The target is bis(5'-nucleosyl)-tetraphosphatase (symmetrical).

Target sequence: MKIEEAQSTIREMLPDKRYRHSLGVSETAGKLAARFGADVDKARLAGMLHDIVKYFPDKKLRQLIEQHPDISNEYLLYSNNLWHAPAGAAYVEQTLGVKDRDILNAITYHTTGKKDMTRLEKIIFLADYIEPGRDFPGVEDVRKAAENSLDEAVFEELLRTITHLLDQHQRVYPDTFFAYNDLVGSQNNQ

Starting minibinder sequence: DAELRRQLEEAESYIEFLARAAKKLTGEGKKAFVAEVRASPAYRRLRAFLRNLDRSAVSKETLDKLFDKVEDLEDAMNPGNGSKYDR

A model of the two together, with the target as the first chain:
Amino acid sequence: MKIEEAQSTIREMLPDKRYRHSLGVSETAGKLAARFGADVDKARLAGMLHDIVKYFPDKKLRQLIEQHPDISNEYLLYSNNLWHAPAGAAYVEQTLGVKDRDILNAITYHTTGKKDMTRLEKIIFLADYIEPGRDFPGVEDVRKAAENSLDEAVFEELLRTITHLLDQHQRVYPDTFFAYNDLVGSQNNQ
Amino acid sequence: DAELRRQLEEAESYIEFLARAAKKLTGEGKKAFVAEVRASPAYRRLRAFLRNLDRSAVSKETLDKLFDKVEDLEDAMNPGNGSKYDR
């Protein structure tokens, strides 16, 4: 699938603000891939498609998760806001014909992270958080870390996410803790 | 149909009201407001309605406008760090 075809698809499937966010993530992911030595075209495509099923109804998201042999049903026990990532990867594979495992995994894990993330998975996870349209408190600190170290920036995102979830007494999907544990200490990385 | 259109108008009005109210608040006042809204039966009913909405029964234009307003509300009510669990 070409990037222009993906852009046209999400323009039809997403409301304007989510569509513009997806453009921002695609562009940011491409820049991070160039900076940190990952496949730029894969990064742009995964970023473009990462939220494609964001606003599917719960029944459709659940079906995409349950019917896919490689997706854990455990997602269904957590925040519905996590479901579109694995469901989106299933949709992109089955309906759009994208078969590249690197792209599909980068979409799957873009909300939670996971143990042993690839560089591409880290890039999409981070790009979703720091793209230029994001303006929440603390985002500039993560953008600054991303100038020097992918792992430091991803760690900062994980730290902020887990801290927030604990403060709100929300469930933390296990993969988010595994990603954190993989990257603890990265603040000293040059 | 006519009932769905009424439900969509009610959801849209409530979303706009919550977003405006949240935008006027900062600090502890916003945190308290957001916690109260998230715990309320009305907000839970809104979330259930949105998540179970049959997209085939609603025009793309109506869905896009509705979900752009949902995006505004999530931005206004997010008290923290851009957590993907909350968006």

All structures and binding outcomes here are computed predictions, and experiments might show otherwise.

## Variant 1: positions 55, 80, 81 and 86

The starting binder, the first template, receives Arg55→Tyr, Gly80→Pro, Asn81→Phe and Asp86→Glu, all in loops. Arg55 rests on target Pro57, and Gly80 grazes target Pro137. Binder Asn81 hydrogen-bonds to target Tyr129 and Arg160, and Asp86 to target His164 and Gln170.

This form is predicted to perform worse than the template. Tyr55 bonds to the backbone of target Tyr55 and Glu86 keeps its partners, but Phe81 only lies against target His164. Its lost hydrogen bonds may contribute, although the mutations cannot be separated.

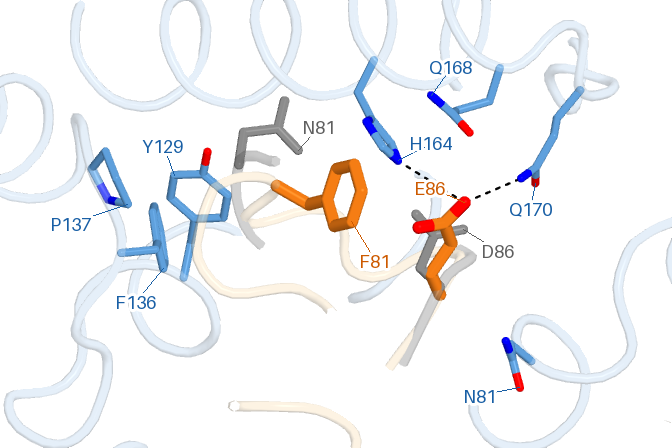
Asn81→Phe and Asp86→Glu near target Tyr129, His164 and Gln170, with old side chains gray, new ones orange and target residues blue. These views use one predicted model apiece and draw its polar contacts as dashes; only those that persist from model to model count as bonds in the text.

## Variant 2: position 80

Gly80→Pro alone replaces a loop glycine that brushes target Phe136, Pro137 and His164. The binder is predicted to bind less tightly. Proline barely reaches target Pro137, and nearby contacts rearrange, with binder Asn81 losing its bond to target Arg160. The rigid ring probably restricts how this C-terminal loop can settle.

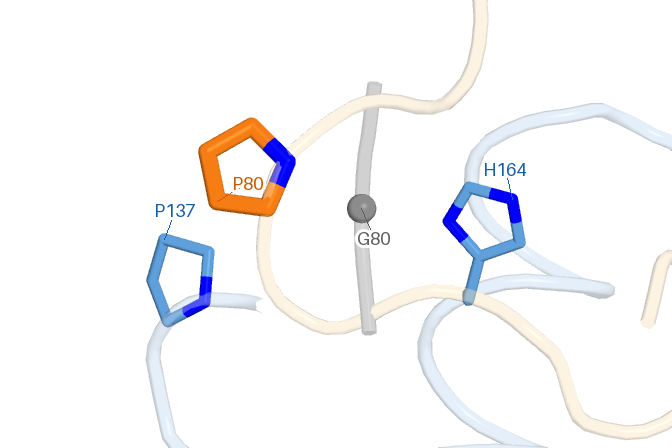
Gly80→Pro beside target Pro137 and His164.

## Variant 3: position 55

Arg55→Gln alters the loop residue resting on target Pro57. The change is predicted to help binding, and this variant becomes the template. Glutamine keeps that contact and adds a hydrogen bond to the backbone of target Tyr55, while binder Pro79 meets target His164. The shorter, neutral amide may be better placed to reach the backbone.

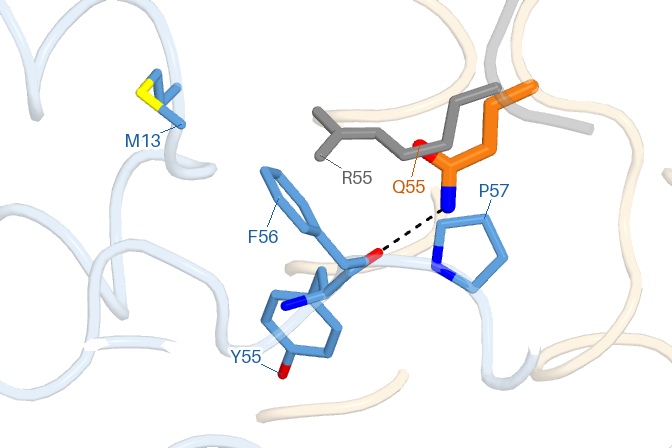
Arg55→Gln with target Tyr55, Phe56 and Pro57.

## Variant 4: positions 47, 67, 74 and 84

Arg47→Val, Phe67→Ile, Glu74→Pro and Lys84→Ala come together. The helical Arg47 and Glu74 scarcely meet the target, whereas Phe67 lies against its Pro15 and Tyr55. Loop residue Lys84 forms salt bridges with target Asp128 and Glu157 and bonds to the backbone of target His110 and Phe125.

The modelled complex is far less stable, and the binder cannot be placed reliably. Removing the lysine's polar network and putting proline into helix 4 are both plausible causes, but neither is isolated.

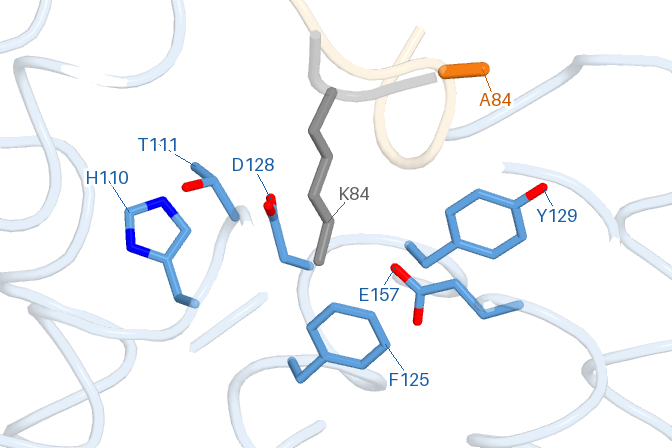
Lys84→Ala, laid onto the earlier pose, among target His110, Phe125, Asp128 and Glu157.

## Variant 5: position 71

Glu71→Asp shortens a helix 4 residue that lies against target Lys17, Arg18 and Tyr55, pairing with the arginine and hydrogen-bonding to the tyrosine. The binder is expected to hold the target about as firmly, and the template is unchanged. Aspartate packs less but keeps both polar interactions, suggesting that the carboxylate matters more than chain length.

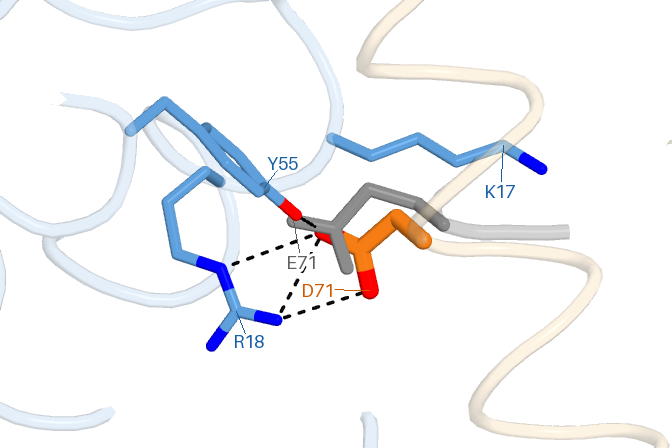
Glu71→Asp with target Lys17, Arg18 and Tyr55.

## Variant 6: position 71

Glu71→Ile makes the same partner of target Arg18 and Tyr55 hydrophobic. In the prediction, this form performs worse than the template. Isoleucine still touches target Lys17 and Tyr55 but offers neither salt bridge nor hydrogen bond. Together with the aspartate result, this points to a preference for an acid.

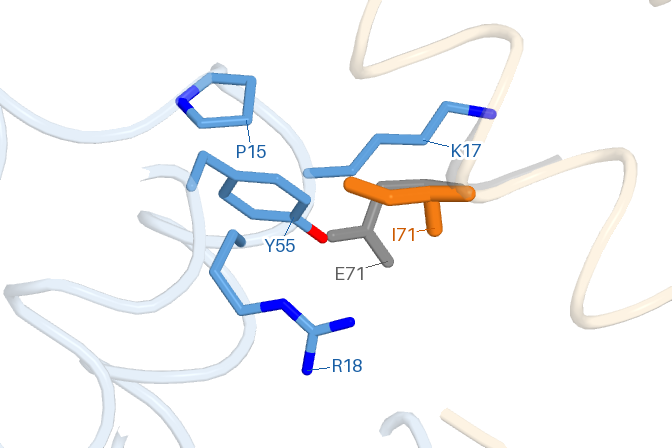
Glu71→Ile near target Pro15, Lys17, Arg18 and Tyr55.

## Variant 7: position 60

Lys60→Ile replaces a helix 4 lysine that leans on target Glu12 and hydrogen-bonds to its backbone. Predicted binding is far less tight. Isoleucine makes no lasting contact, and the distant binder Asn81 loses its hold on target Arg160 and His164. Lysine's reach and amino group may secure this end of the helix, though the local loss hardly explains so large an effect.

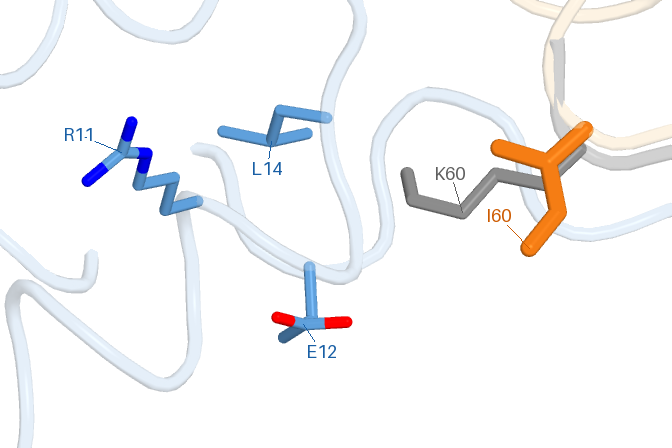
Lys60→Ile beside target Arg11, Glu12 and Leu14.

## Variant 8: position 51

Arg51→Val alters a helix 3 residue that touches target Asp58 and Asn80, forming a salt bridge and a backbone hydrogen bond with the aspartate. The change hurts computed binding. Valine retains only packing against target Asp58, so the lost charge pairing and hydrogen bond are likely causes.

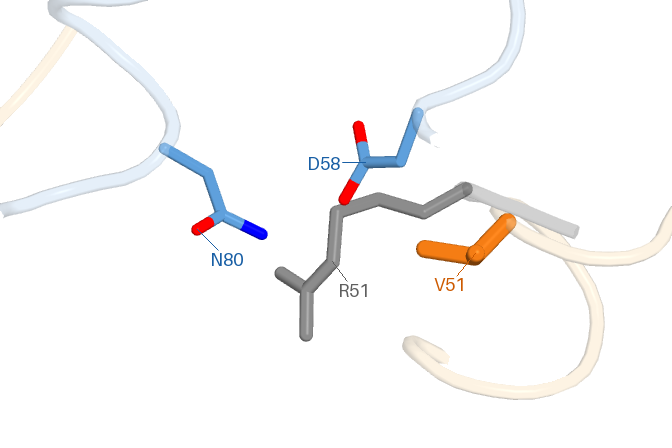
Arg51→Val with target Asp58 and Asn80.

## Variant 9: positions 68, 71, 85 and 86

This variant combines Asp68→Phe, Glu71→Tyr, Tyr85→Leu and Asp86→Val. On helix 4, Asp68 bonds to the backbone of target Asp16 and Lys17, and Glu71 pairs with target Arg18. In the terminal loop, Tyr85 sits among target Leu82, Thr161 and Leu165, while Asp86 bonds to target His164 and Gln170.

The complex is predicted to be far less stable, and no dependable binding arrangement emerges. Disrupting polar contacts in two regions at once is probably too costly, though individual contributions are unknown.

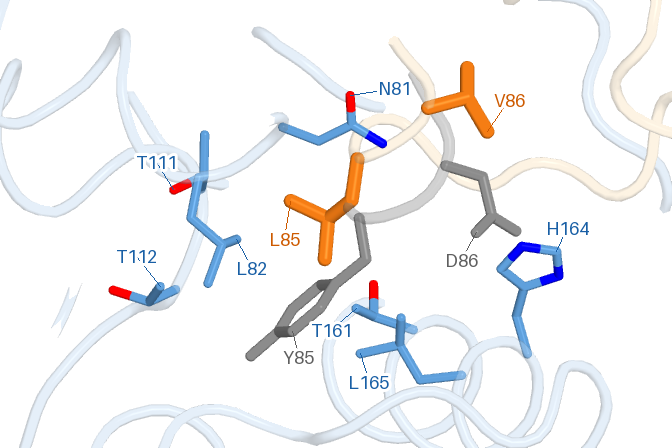
Tyr85→Leu and Asp86→Val near target Leu82, Thr161, His164 and Leu165.

## Variant 10: position 67

Phe67→Arg replaces the helix 4 ring lying against target Pro15 and Tyr55. The modelled binder holds the target far less firmly. Arginine touches both residues and even bonds to the tyrosine's backbone, but binder Lys60, Glu71 and Asn81 lose contacts. This nonpolar patch seems to suit an aromatic ring better than a charge, which is costly to shield from water.

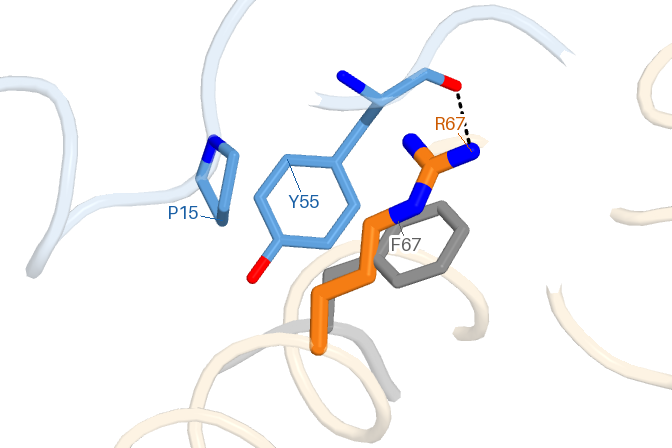
Phe67→Arg against target Pro15 and Tyr55.

## Variant 11: position 85

Tyr85→Val shrinks the loop residue that nestles against target Leu82, Thr161 and Leu165 and hydrogen-bonds to target Thr176 and the Tyr173 backbone. This form is expected to perform worse than the template. Valine only grazes target Asn81, and binder Lys84, Asp86 and Arg87 also lose contacts. Tyrosine's long ring and hydroxyl probably anchor the surrounding loop.

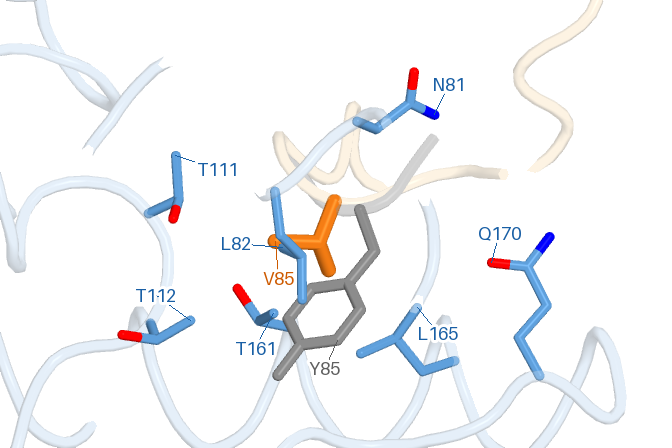
Tyr85→Val among target Asn81, Leu82, Thr161 and Leu165.

## Variant 12: positions 52, 68, 72 and 79

The mutations are Asn52→Gln on helix 3 and Asp68→Asn, Asp72→Thr and Pro79→Ser on helix 4. Asn52 has no persistent contact, while Asp68 bonds to the target backbone close to the like-charged Asp16. Asp72 pairs with target Lys17, and Pro79 touches target His164.

The binder is predicted to bind more tightly, and all four mutations enter the template. Asn68 keeps the backbone bonds and adds contact with target Pro15. Gln52, Thr72 and Ser79 make little or no contact, while Lys84 gains a backbone bond to target Thr161. Relief of repulsion at position 68 may outweigh the lost salt bridge, but no variant isolates it.

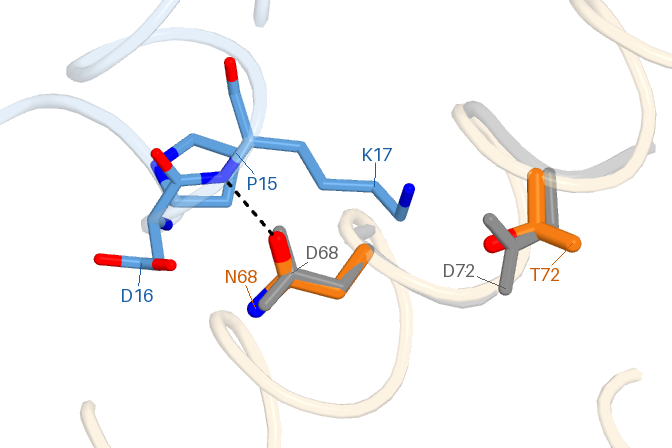
Asp68→Asn and Asp72→Thr beside target Pro15, Asp16 and Lys17.

## Variant 13: positions 51 and 55

Arg51→Leu and Gln55→Glu alter the binder's partners for target Asp58 and the target Tyr55 backbone, respectively. The pair hurts predicted binding severely. Leu51 lies against target Tyr55 instead, and Glu55 has no lasting contact. Losing both polar attachments probably outweighs a new salt bridge between binder Asp75 and target Lys17.

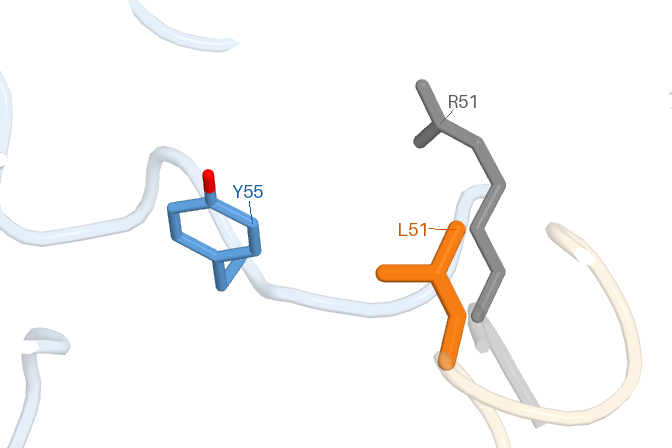
Arg51→Leu near target Tyr55, with the old binder laid onto the new pose.

## Variant 14: positions 35 and 86

Ala35→Arg changes a helix 2 residue without regular target contact, and Asp86→Ser a loop residue bonded to target His164. The computed complex is less stable. Arg35 merely brushes target Gln168, and Ser86 finds no steady partner. The lost hydrogen bond may be responsible, although a cost from arginine cannot be excluded.

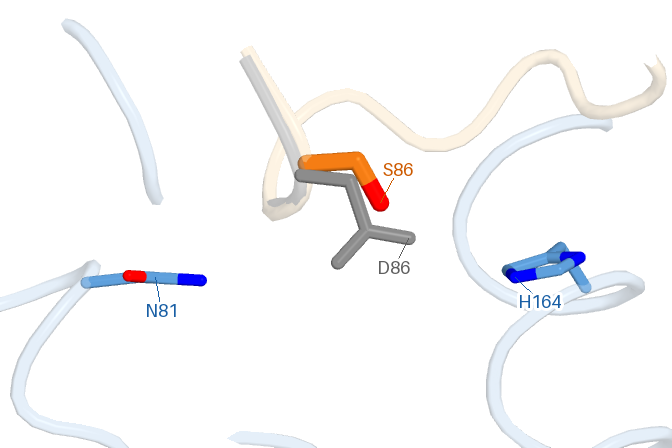
Asp86→Ser with target Asn81 and His164.

## Variant 15: positions 47 and 83

Arg47→Asp reverses a helix 3 charge that skims target Asn81, and Ser83→Gly trims a loop residue resting on target His164. The binder is predicted to hold the target more firmly, and both mutations join the template.

Neither new residue makes appreciable contact, but binder Asp75 gains a salt bridge to target Lys17, and Asp86 a hydrogen bond to target Asn81. Glycine may let the loop settle more easily, though the direct contacts do not explain the gain or assign it to either mutation.

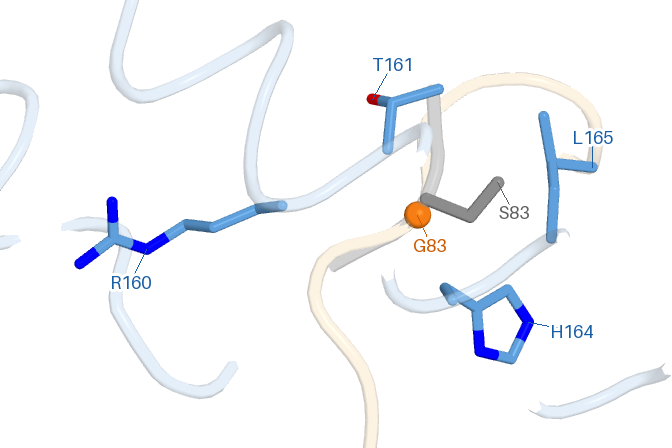
Ser83→Gly near target Arg160, Thr161 and His164.

## Variant 16: positions 55, 67, 80 and 81

Gln55→His, Phe67→Ala, Gly80→Ile and Asn81→Gln are combined. In the template, Gln55 bonds to the target Tyr55 backbone, Phe67 covers target Pro15 and Tyr55, Gly80 grazes target Pro137, and Asn81 touches target His164.

This form is predicted to perform far worse than the template. His55 rests on target Pro57 without the hydrogen bond, while Ile80 and Gln81 make only glancing contact. Ala67 keeps the ring's neighbours but offers much less surface. Poorer packing and a more constrained loop may both contribute.

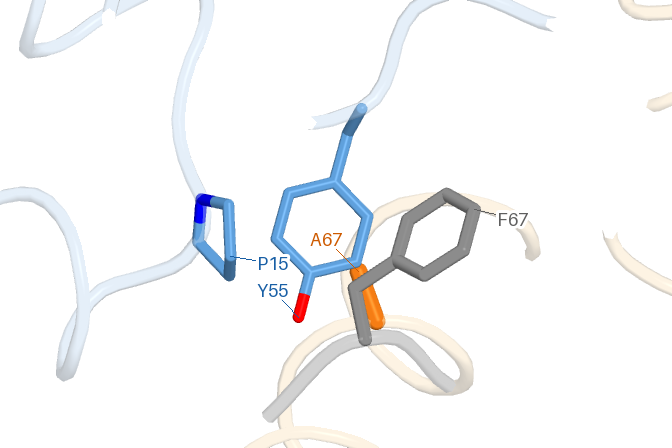
Phe67→Ala against target Pro15 and Tyr55.

## The resulting design

Variant 15 is the best overall and is predicted to bind far better than the start. It carries Arg47→Asp, Asn52→Gln, Arg55→Gln, Asp68→Asn, Asp72→Thr, Pro79→Ser and Ser83→Gly.

Final sequence: DAELRRQLEEAESYIEFLARAAKKLTGEGKKAFVAEVRASPAYRRLDAFLRQLDQSAVSKETLDKLFNKVETLEDAMNSGNGGKYDR

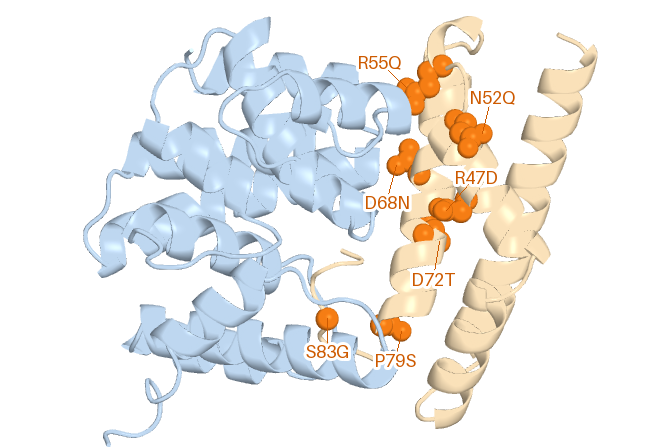
The final complex, with the target pale blue, the binder pale orange and side chains that differ from the start as orange spheres.

Around helices 3 and 4, the predictions favor arginine at binder position 51 opposite target Asp58, glutamine at 55 for the target Tyr55 backbone, and lysine at 60 reaching target Glu12. They also favor an aromatic ring at 67 over target Pro15 and Tyr55, and either acid at 71 beside target Arg18. In the terminal loop, they prefer tyrosine at 85 for both packing and hydrogen bonding.

Support is less direct, coming only from combined mutations, for a neutral amide at 68 near target Asp16, glycine at 83, lysine at 84 between target Asp128 and Glu157, and aspartate at 86. The predictions argue against aliphatic replacements at 51, 60 and 71, a positive charge at 67, proline at 80 and a small side chain at 85.